Nanobody variants against monooxygenase NsrS

The surface covered by this nanobody on monooxygenase NsrS, from Aspergillus novofumigatus, was mostly helical, with exposed hydrophobic side chains lying beside acidic ones. All structures and outcomes here were computed from models of the interface, and none was measured.

Target sequence: MPAPADIQAATLNKFLAAWREGSAPDTMALWSDDFKQRLLPLSLGESSFRSRDQAALFYPGLVENLRNWELHIKEIVHDSARGTAAVYATSQADTPFSGEKWTNEYAIFLSFSEDGTKVCRLEEMMDSAFYQSFVPKFQRYLMGLGGLKK

Starting nanobody (VHH, 123 residues): QVQLVETGGGLVQPGGSLRLSCTASGFNMGYDIMNWVRQAPGKGLEWLSRIVGTLSYKKYADSVKGRFTISRDNAKNTLYLQMNSLQPDDTAVYFCARESVNFLFGEQTETSWGQGTQVTVSS

Here is the predicted structure of the unmutated complex.
């Protein structure tokens, strides 16, 4: 049985606020212990959900390297009877790569935990053309931070 | 070349404490999942603790929760395990292990291990 709609809505509002702020700690505080995440479209080769630990690796590592984060929420659909929500949004930021911008577009789908106080599932349909261009550059940047010292 | 070198093992009396170190090179451990694992004589591997990503999200096995503390110094690229209230059944070889994840595809790819450090708890 899904949690009451007002509990779900409070959780959703906290999630959107943390995402708008670009706050990894506040976002991760809303993940349930069994939280799982998947990137879409599936044609990117991601066929299984990332564990909470894998998401906890990626998200803070990404957002700490983006500056001037802005998120623009376009549409919210909350299905309290099913305990789910969908959000259409765009974001922009400065990357650590000279003269390059982060620009992403999302349709995200999330599910609430049984008590409605956490997010237990997140799927992100994203701008795959942007992401495929961005990720190799970001990975080289991160390797430069770690692999060239000492 | 990824390298992990554990130090700080030794002989300690029951109730004692030890601090293990794992110094890493060839990668930035702040962007990986780092683990402590042990193997007692004649036993299989037992996962103890992990620390995840730049926000240092931590997890512990029930067997060590409250007695062991995982931490990390990213400037020194060094992982630590503080072990308190040690008992004879904590006697084991303790390993540092790195789980790397392919950022493009999000899949766990490879586990890298140190050589281990012996901890012996005996009177």
């Amino acid at each position: 049985m899904p949690a009451p709609a007002d509990i779900q809505a409070a959780t959703l509002n906290k999630f959107l606020a943390a995402w708008r702020e670009g706050s990894a700690p506040d976002t991760m505080a809303l993940w349930s212990d069994d939280f799982k995440q998947r990137l879409l479209p599936l044609s990117l080769g991601e066929s299984s959900f990332r564990s909470r630990d894998q998401a906890a690796l990626f998200y803070p590592g990404l957002v700490e390297n983006l500056r001037n984060w802005e998120l623009h929420i376009k549409e919210i659909v909350h299905d309290s009877a099913r305990g789910t929500a969908a959000v259409y949004a765009t974001s922009q930021a400065d990357t650590p790569f000279s003269g390059e911008k982060w620009t992403n577009e999302y349709a995200i789908f999330l599910s609430f935990s049984e008590d409605g106080t956490k997010v237990c599932r997140l799927e992100e349909m994203m701008d795959s053309a942007f992401y495929q261009s961005f990720v190799p550059k970001f990975q080289r940047y991160l390797m430069g931070l770690g692999g060239l010292k000492k | 070349q990824v390298q992990l070198v554990e130090t700080g093992g030794g002989l300690v009396q029951p109730g004692g404490s030890l601090r293990l170190s794992c110094t890493a090179s060839g990668f930035n451990m702040g962007y990986d999942i780092m683990n402590w694992v042990r193997q007692a004589p004649g036993k299989g591997l037992e996962w103890l603790s992990r620390i995840v990503g730049t926000l240092s999200y931590k997890k512990y096995a029930d067997s060590v929760k409250g007695r062991f503390t995982i931490s990390r110094d990213n400037a020194k690229n060094t992982l630590y395990l503080q072990m308190n209230s040690l008992q004879p059944d904590d006697t084991a070889v303790y390993f540092c292990a790195r789980e790397s994840v392919n950022f493009l595809f999000g899949e766990q790819t490879e586990t890298s291990w140190g050589q281990g450090t012996q901890v012996t708890v005996s009177s």

Residues are numbered sequentially along each chain, without an antibody numbering scheme. At the start, the binder's CDR1 lay against target G61, E64, L142, L145 and G146. CDR2 covered the stretch from target D53 to E64, along with A24 and P25, and CDR3 rested on target F58, V135, F138 and L142. Each mutant was made from, and compared with, the best design so far, called the baseline.

1. The replacement L104->M in CDR3 probably loosened the binder's predicted hold on the target. The leucine had rested against target V135, on a helix. Methionine is also hydrophobic, but longer and more flexible. It could not be placed reliably, so the contacts gave no explanation, and the starting design remained the baseline.

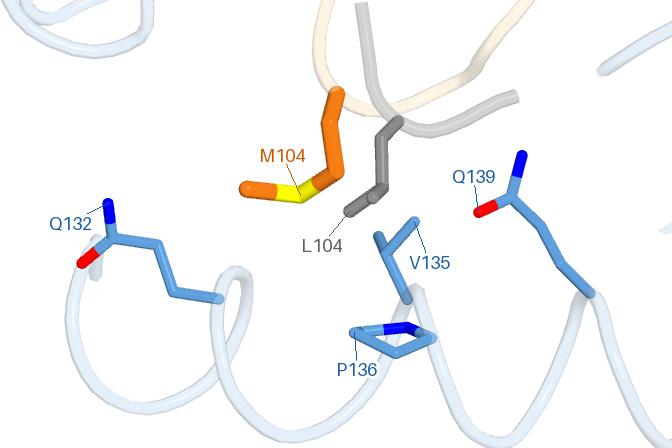
Binder L104->M, with the old side chain in gray, the new one in orange, and target Q132, V135, P136 and Q139 in blue. Each close-up shows one of several predicted models, with close polar atoms joined by dashes; the description keeps to bonds found in a majority of the models.

2. With L104->I, predicted affinity went down. Isoleucine is the same size as leucine but branches closer to the backbone, so shape may have mattered beside target V135. There was no dependable model of the mutant to confirm this, and L104 was kept.

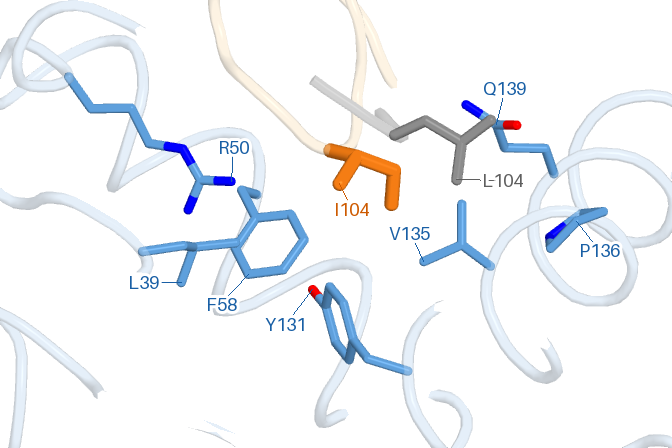
Binder L104->I, with target residues including F58, Y131, V135 and P136.

3. Following Y31->G in CDR1, the binder was predicted to bind more weakly. The tyrosine had lain against target G61, L142 and L145 and formed a hydrogen bond with target E64. The mutant's position was uncertain, but glycine has no side chain with which to supply either kind of contact. Y31 stayed.

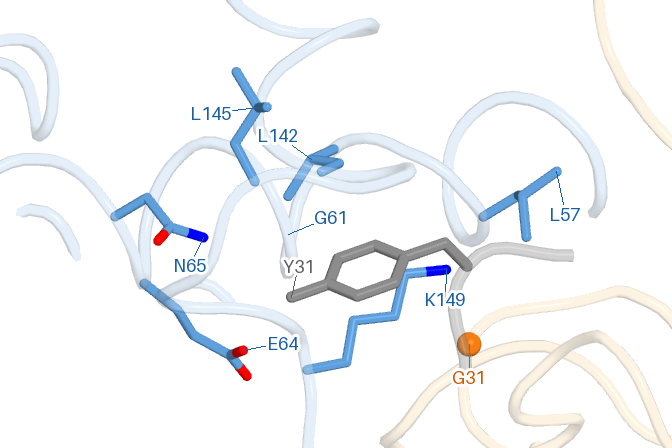
Binder Y31->G, with target residues including G61, E64, L142 and L145.

4. The binder bearing K59->S in CDR2 was expected to stick less well than the baseline. The lysine had formed a salt bridge with target D53. Serine is short and uncharged, so loss of that pairing was the likely cause, although no trustworthy arrangement emerged for the mutant. The lysine was retained.

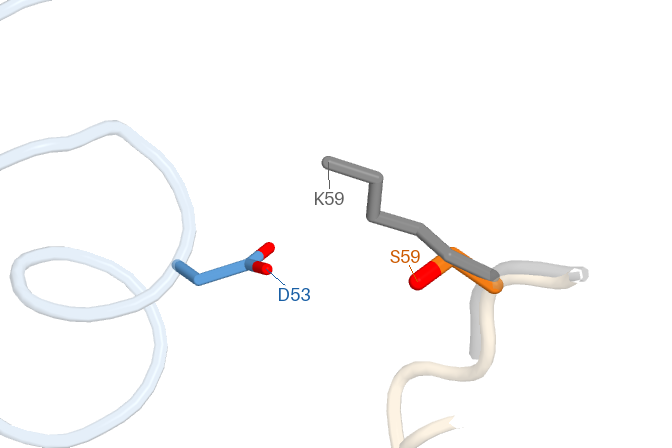
Binder K59->S, with target D53.

5. R50->Y, also in CDR2, weakened the modelled interaction. Like K59, the binder's R50 had formed a salt bridge with target D53. Where the tyrosine would sit was unresolved, but the two results together suggested that this aspartate favored positive charge at both binder positions. The baseline was unchanged.

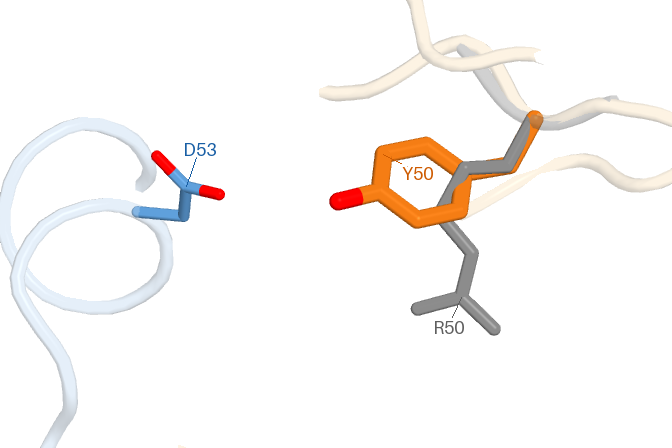
Binder R50->Y near target D53, with the old binder overlaid on the new pose.

6. Making the replacement G30->L in CDR1 tightened the predicted hold. The glycine had made no consistent contact, and the leucine only grazed target L57. Elsewhere, binder N102 gained a hydrogen bond to target Q139. So little direct contact suggested an indirect effect, perhaps a loop made steadier by losing a flexible glycine. This mutant became the baseline.

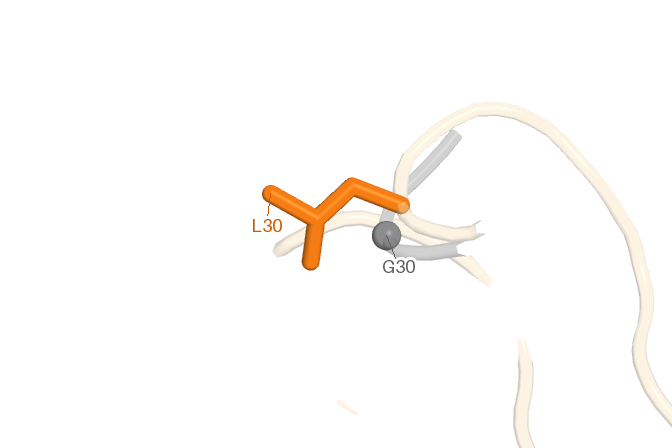
Binder G30->L, with no target residue near enough to be drawn.

7. For F105->E in CDR3, computed affinity fell. The phenylalanine had leaned on target V135, whereas the glutamate only brushed target E46 and S47. Binder N102 lost its hydrogen bond to target Q139, while binder Q1 gained one to target K150 and binder Y57 settled against target R52 and A56. Trading an aromatic ring for a negative charge near the target's own glutamate may have outweighed those gains. The replacement was dropped.

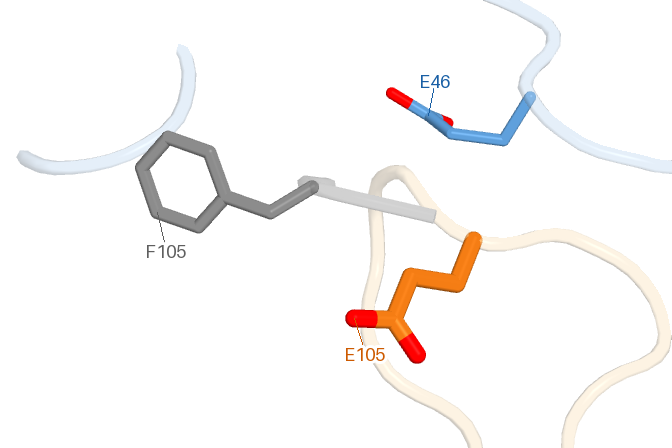
Binder F105->E near target E46, with the old binder overlaid on the new pose.

8. After N28->Q in CDR1, binding was predicted to be weaker. The asparagine had sat against target G146, where the lack of a side chain allows a close approach to the helix. Glutamine carries the same amide one carbon farther out and may have been too long, but the mutant was modelled too uncertainly to tell. N28 was kept.

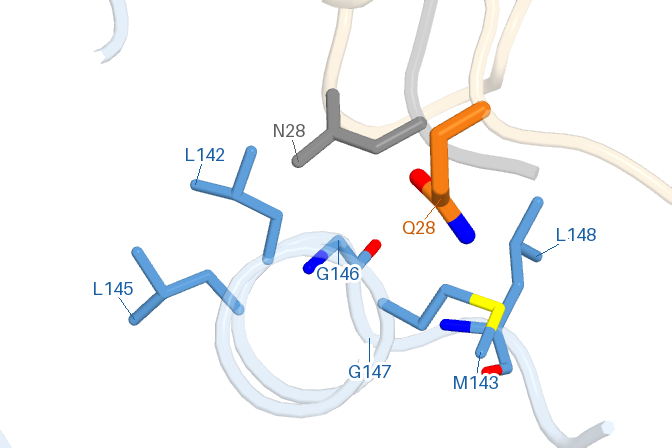
Binder N28->Q, with target residues including M143, L145, G146 and G147.

9. The binder carrying G106->P in CDR3 was expected to stick better than the baseline. The glycine had hardly reached target E46, while the proline nestled against target loop residues S48 and R50. Binder V101 gained contact with target Q54 and L57, and binder F103 with target Y131, although binder N102 lost its hydrogen bond to target Q139. Proline adds a small nonpolar surface and restricts the backbone, which plausibly held CDR3 in a better-fitting shape. It was carried forward with L30.

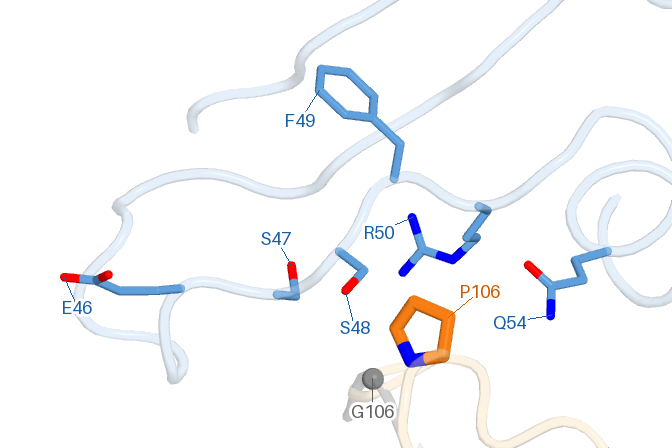
Binder G106->P, with target residues including E46, S48, R50 and Q54.

10. F105->Y strengthened the modelled interaction. In this baseline the phenylalanine lay against target G45, and the tyrosine made only glancing contact with target L44 and Q132. Binder F103 gained a backbone hydrogen bond to target Q139 but lost contact with target Y131. Binder V101 also left target F58, and binder E107 lost a hydrogen bond to the backbone of target S48. These mixed changes did not clearly explain the result, though tyrosine, unlike glutamate, preserved an uncharged aromatic ring. Y105 joined the baseline.

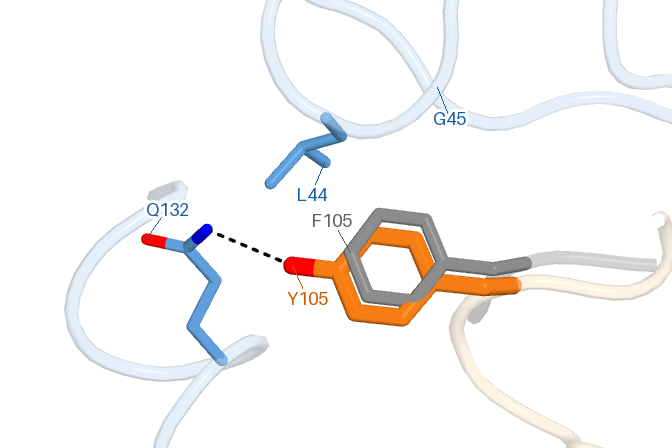
Binder F105->Y, with target L44, G45 and Q132.

11. Replacement Y31->F left the predicted hold looser. Both rings rested on target L142 and L145. Binder E107 regained its hydrogen bond to the backbone of target S48, and binder L55 lost contact with target P25. Only a hydroxyl had been removed, but the tyrosine's earlier hydrogen bond to target E64 was already absent from this baseline, so the cause was unclear. The tyrosine stayed.

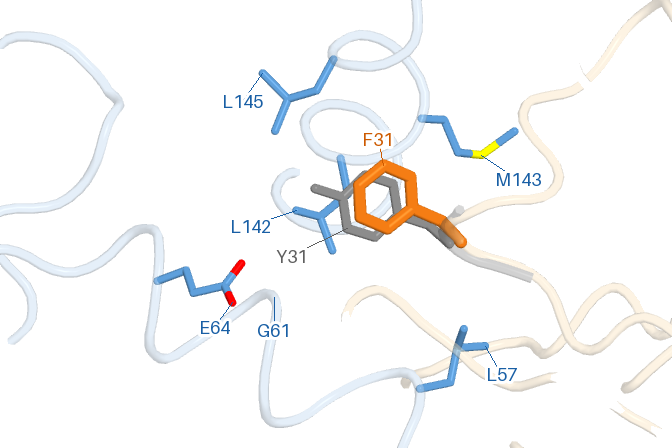
Binder Y31->F, with target residues including G61, E64, L142 and L145.

12. With Y31->V, predicted affinity dropped. Valine gave up the ring's contacts with target L142 and L145 and merely skimmed target L57. Binder N28 gained hydrogen bonds to the backbone of target L145 and G146, and binder I33 met target L57. However, binder L55 left target M28, and binder V101 and F103 lost their backbone hydrogen bonds to target Q139. Valine seemed too small to fill the ring's place, and it was not kept.

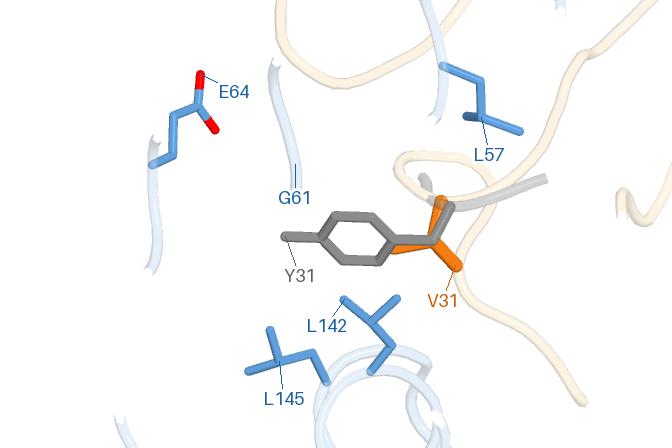
Binder Y31->V, with target L57, G61, E64, L142 and L145.

13. Following D32->M in CDR1, the binder was predicted to bind more strongly. The aspartate had made only marginal contact with target L57, whereas the methionine lay against target M143. A long, nonpolar side chain probably suited these hydrophobic neighbors better than a carboxylate, which is costly to shield from water. M32 entered the baseline.

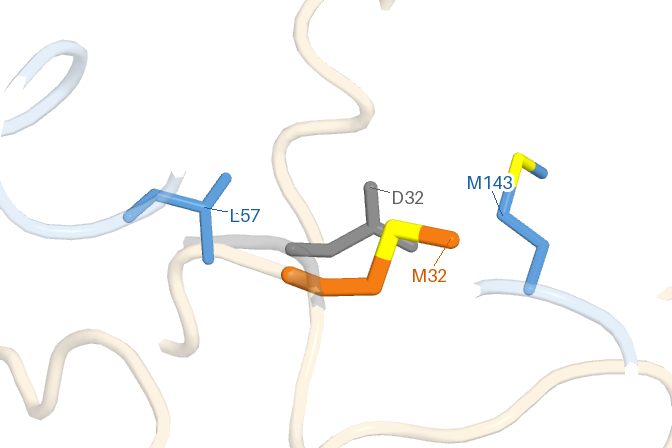
Binder D32->M, with target L57 and M143.

14. The binder bearing Y31->F, now alongside M32, was expected to stick less well than the baseline. The ring kept target L142 but exchanged target L145 for M143. Binder N28 moved from target G146 to M143 and gained a hydrogen bond to the backbone of target L145. Binder T54 lost both its hydrogen bond and its packing with target E64. The hydroxyl may have helped seat this part of the binder, and Y31 was retained.

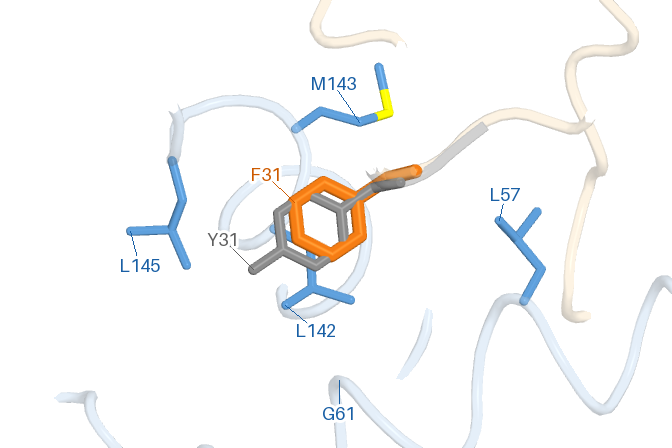
Binder Y31->F, with target L57, G61, L142, M143 and L145.

15. T54->L in CDR2 weakened the computed interaction. Threonine had both touched target E64 and formed a hydrogen bond with it. Leucine rested against target P60 and E64 but offered the carboxylate no polar partner, which was the likely cost. Binder N28 gained contact with target L148, and binder Y105 a hydrogen bond to target Q132, apparently without compensating. T54 was kept.

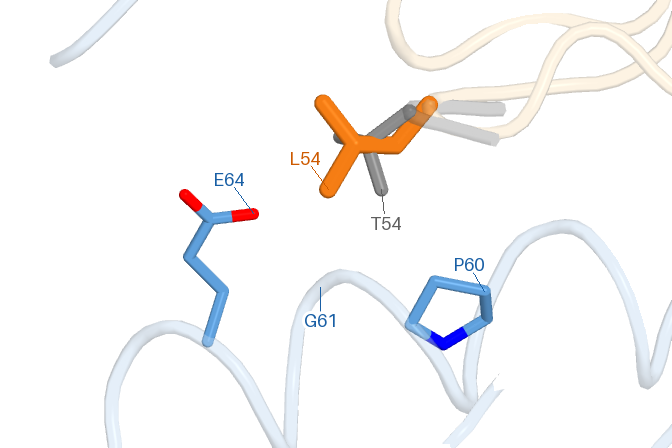
Binder T54->L, with target P60, G61 and E64.

The best design was mutant 13, which carried G30->L, D32->M, F105->Y and G106->P. Its predicted binding was far better than that of the starting nanobody, and its interface was modelled with moderate confidence.

Final sequence: QVQLVETGGGLVQPGGSLRLSCTASGFNMLYMIMNWVRQAPGKGLEWLSRIVGTLSYKKYADSVKGRFTISRDNAKNTLYLQMNSLQPDDTAVYFCARESVNFLYPEQTETSWGQGTQVTVSS

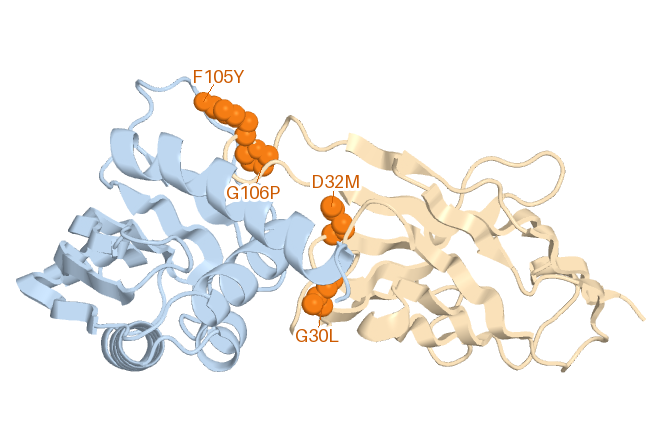
The whole final complex, with the target in pale blue, the binder in pale orange and the side chains that differ from the start as orange spheres.

Against this target, the predictions favored positive side chains at binder positions 50 and 59, facing target D53, and a small hydrogen-bonding residue at binder 54, facing target E64. In CDR1 they favored asparagine at 28, leucine at 30, tyrosine at 31 against target L142 and L145, and nonpolar methionine at 32 against target M143. In CDR3 they favored leucine at 104, an aromatic residue (preferably tyrosine) at 105, and proline at 106 against the target loop. Binder I33, V52, L55, V101 and F103 supplied further packing, but were never varied.

The predictions argued against removing either positive charge near target D53, putting leucine at binder 54, or placing acidic residues at binder 32 or 105. Even close chemical relatives were disfavored in the binder: glutamine at 28, phenylalanine at 31 and isoleucine at 104.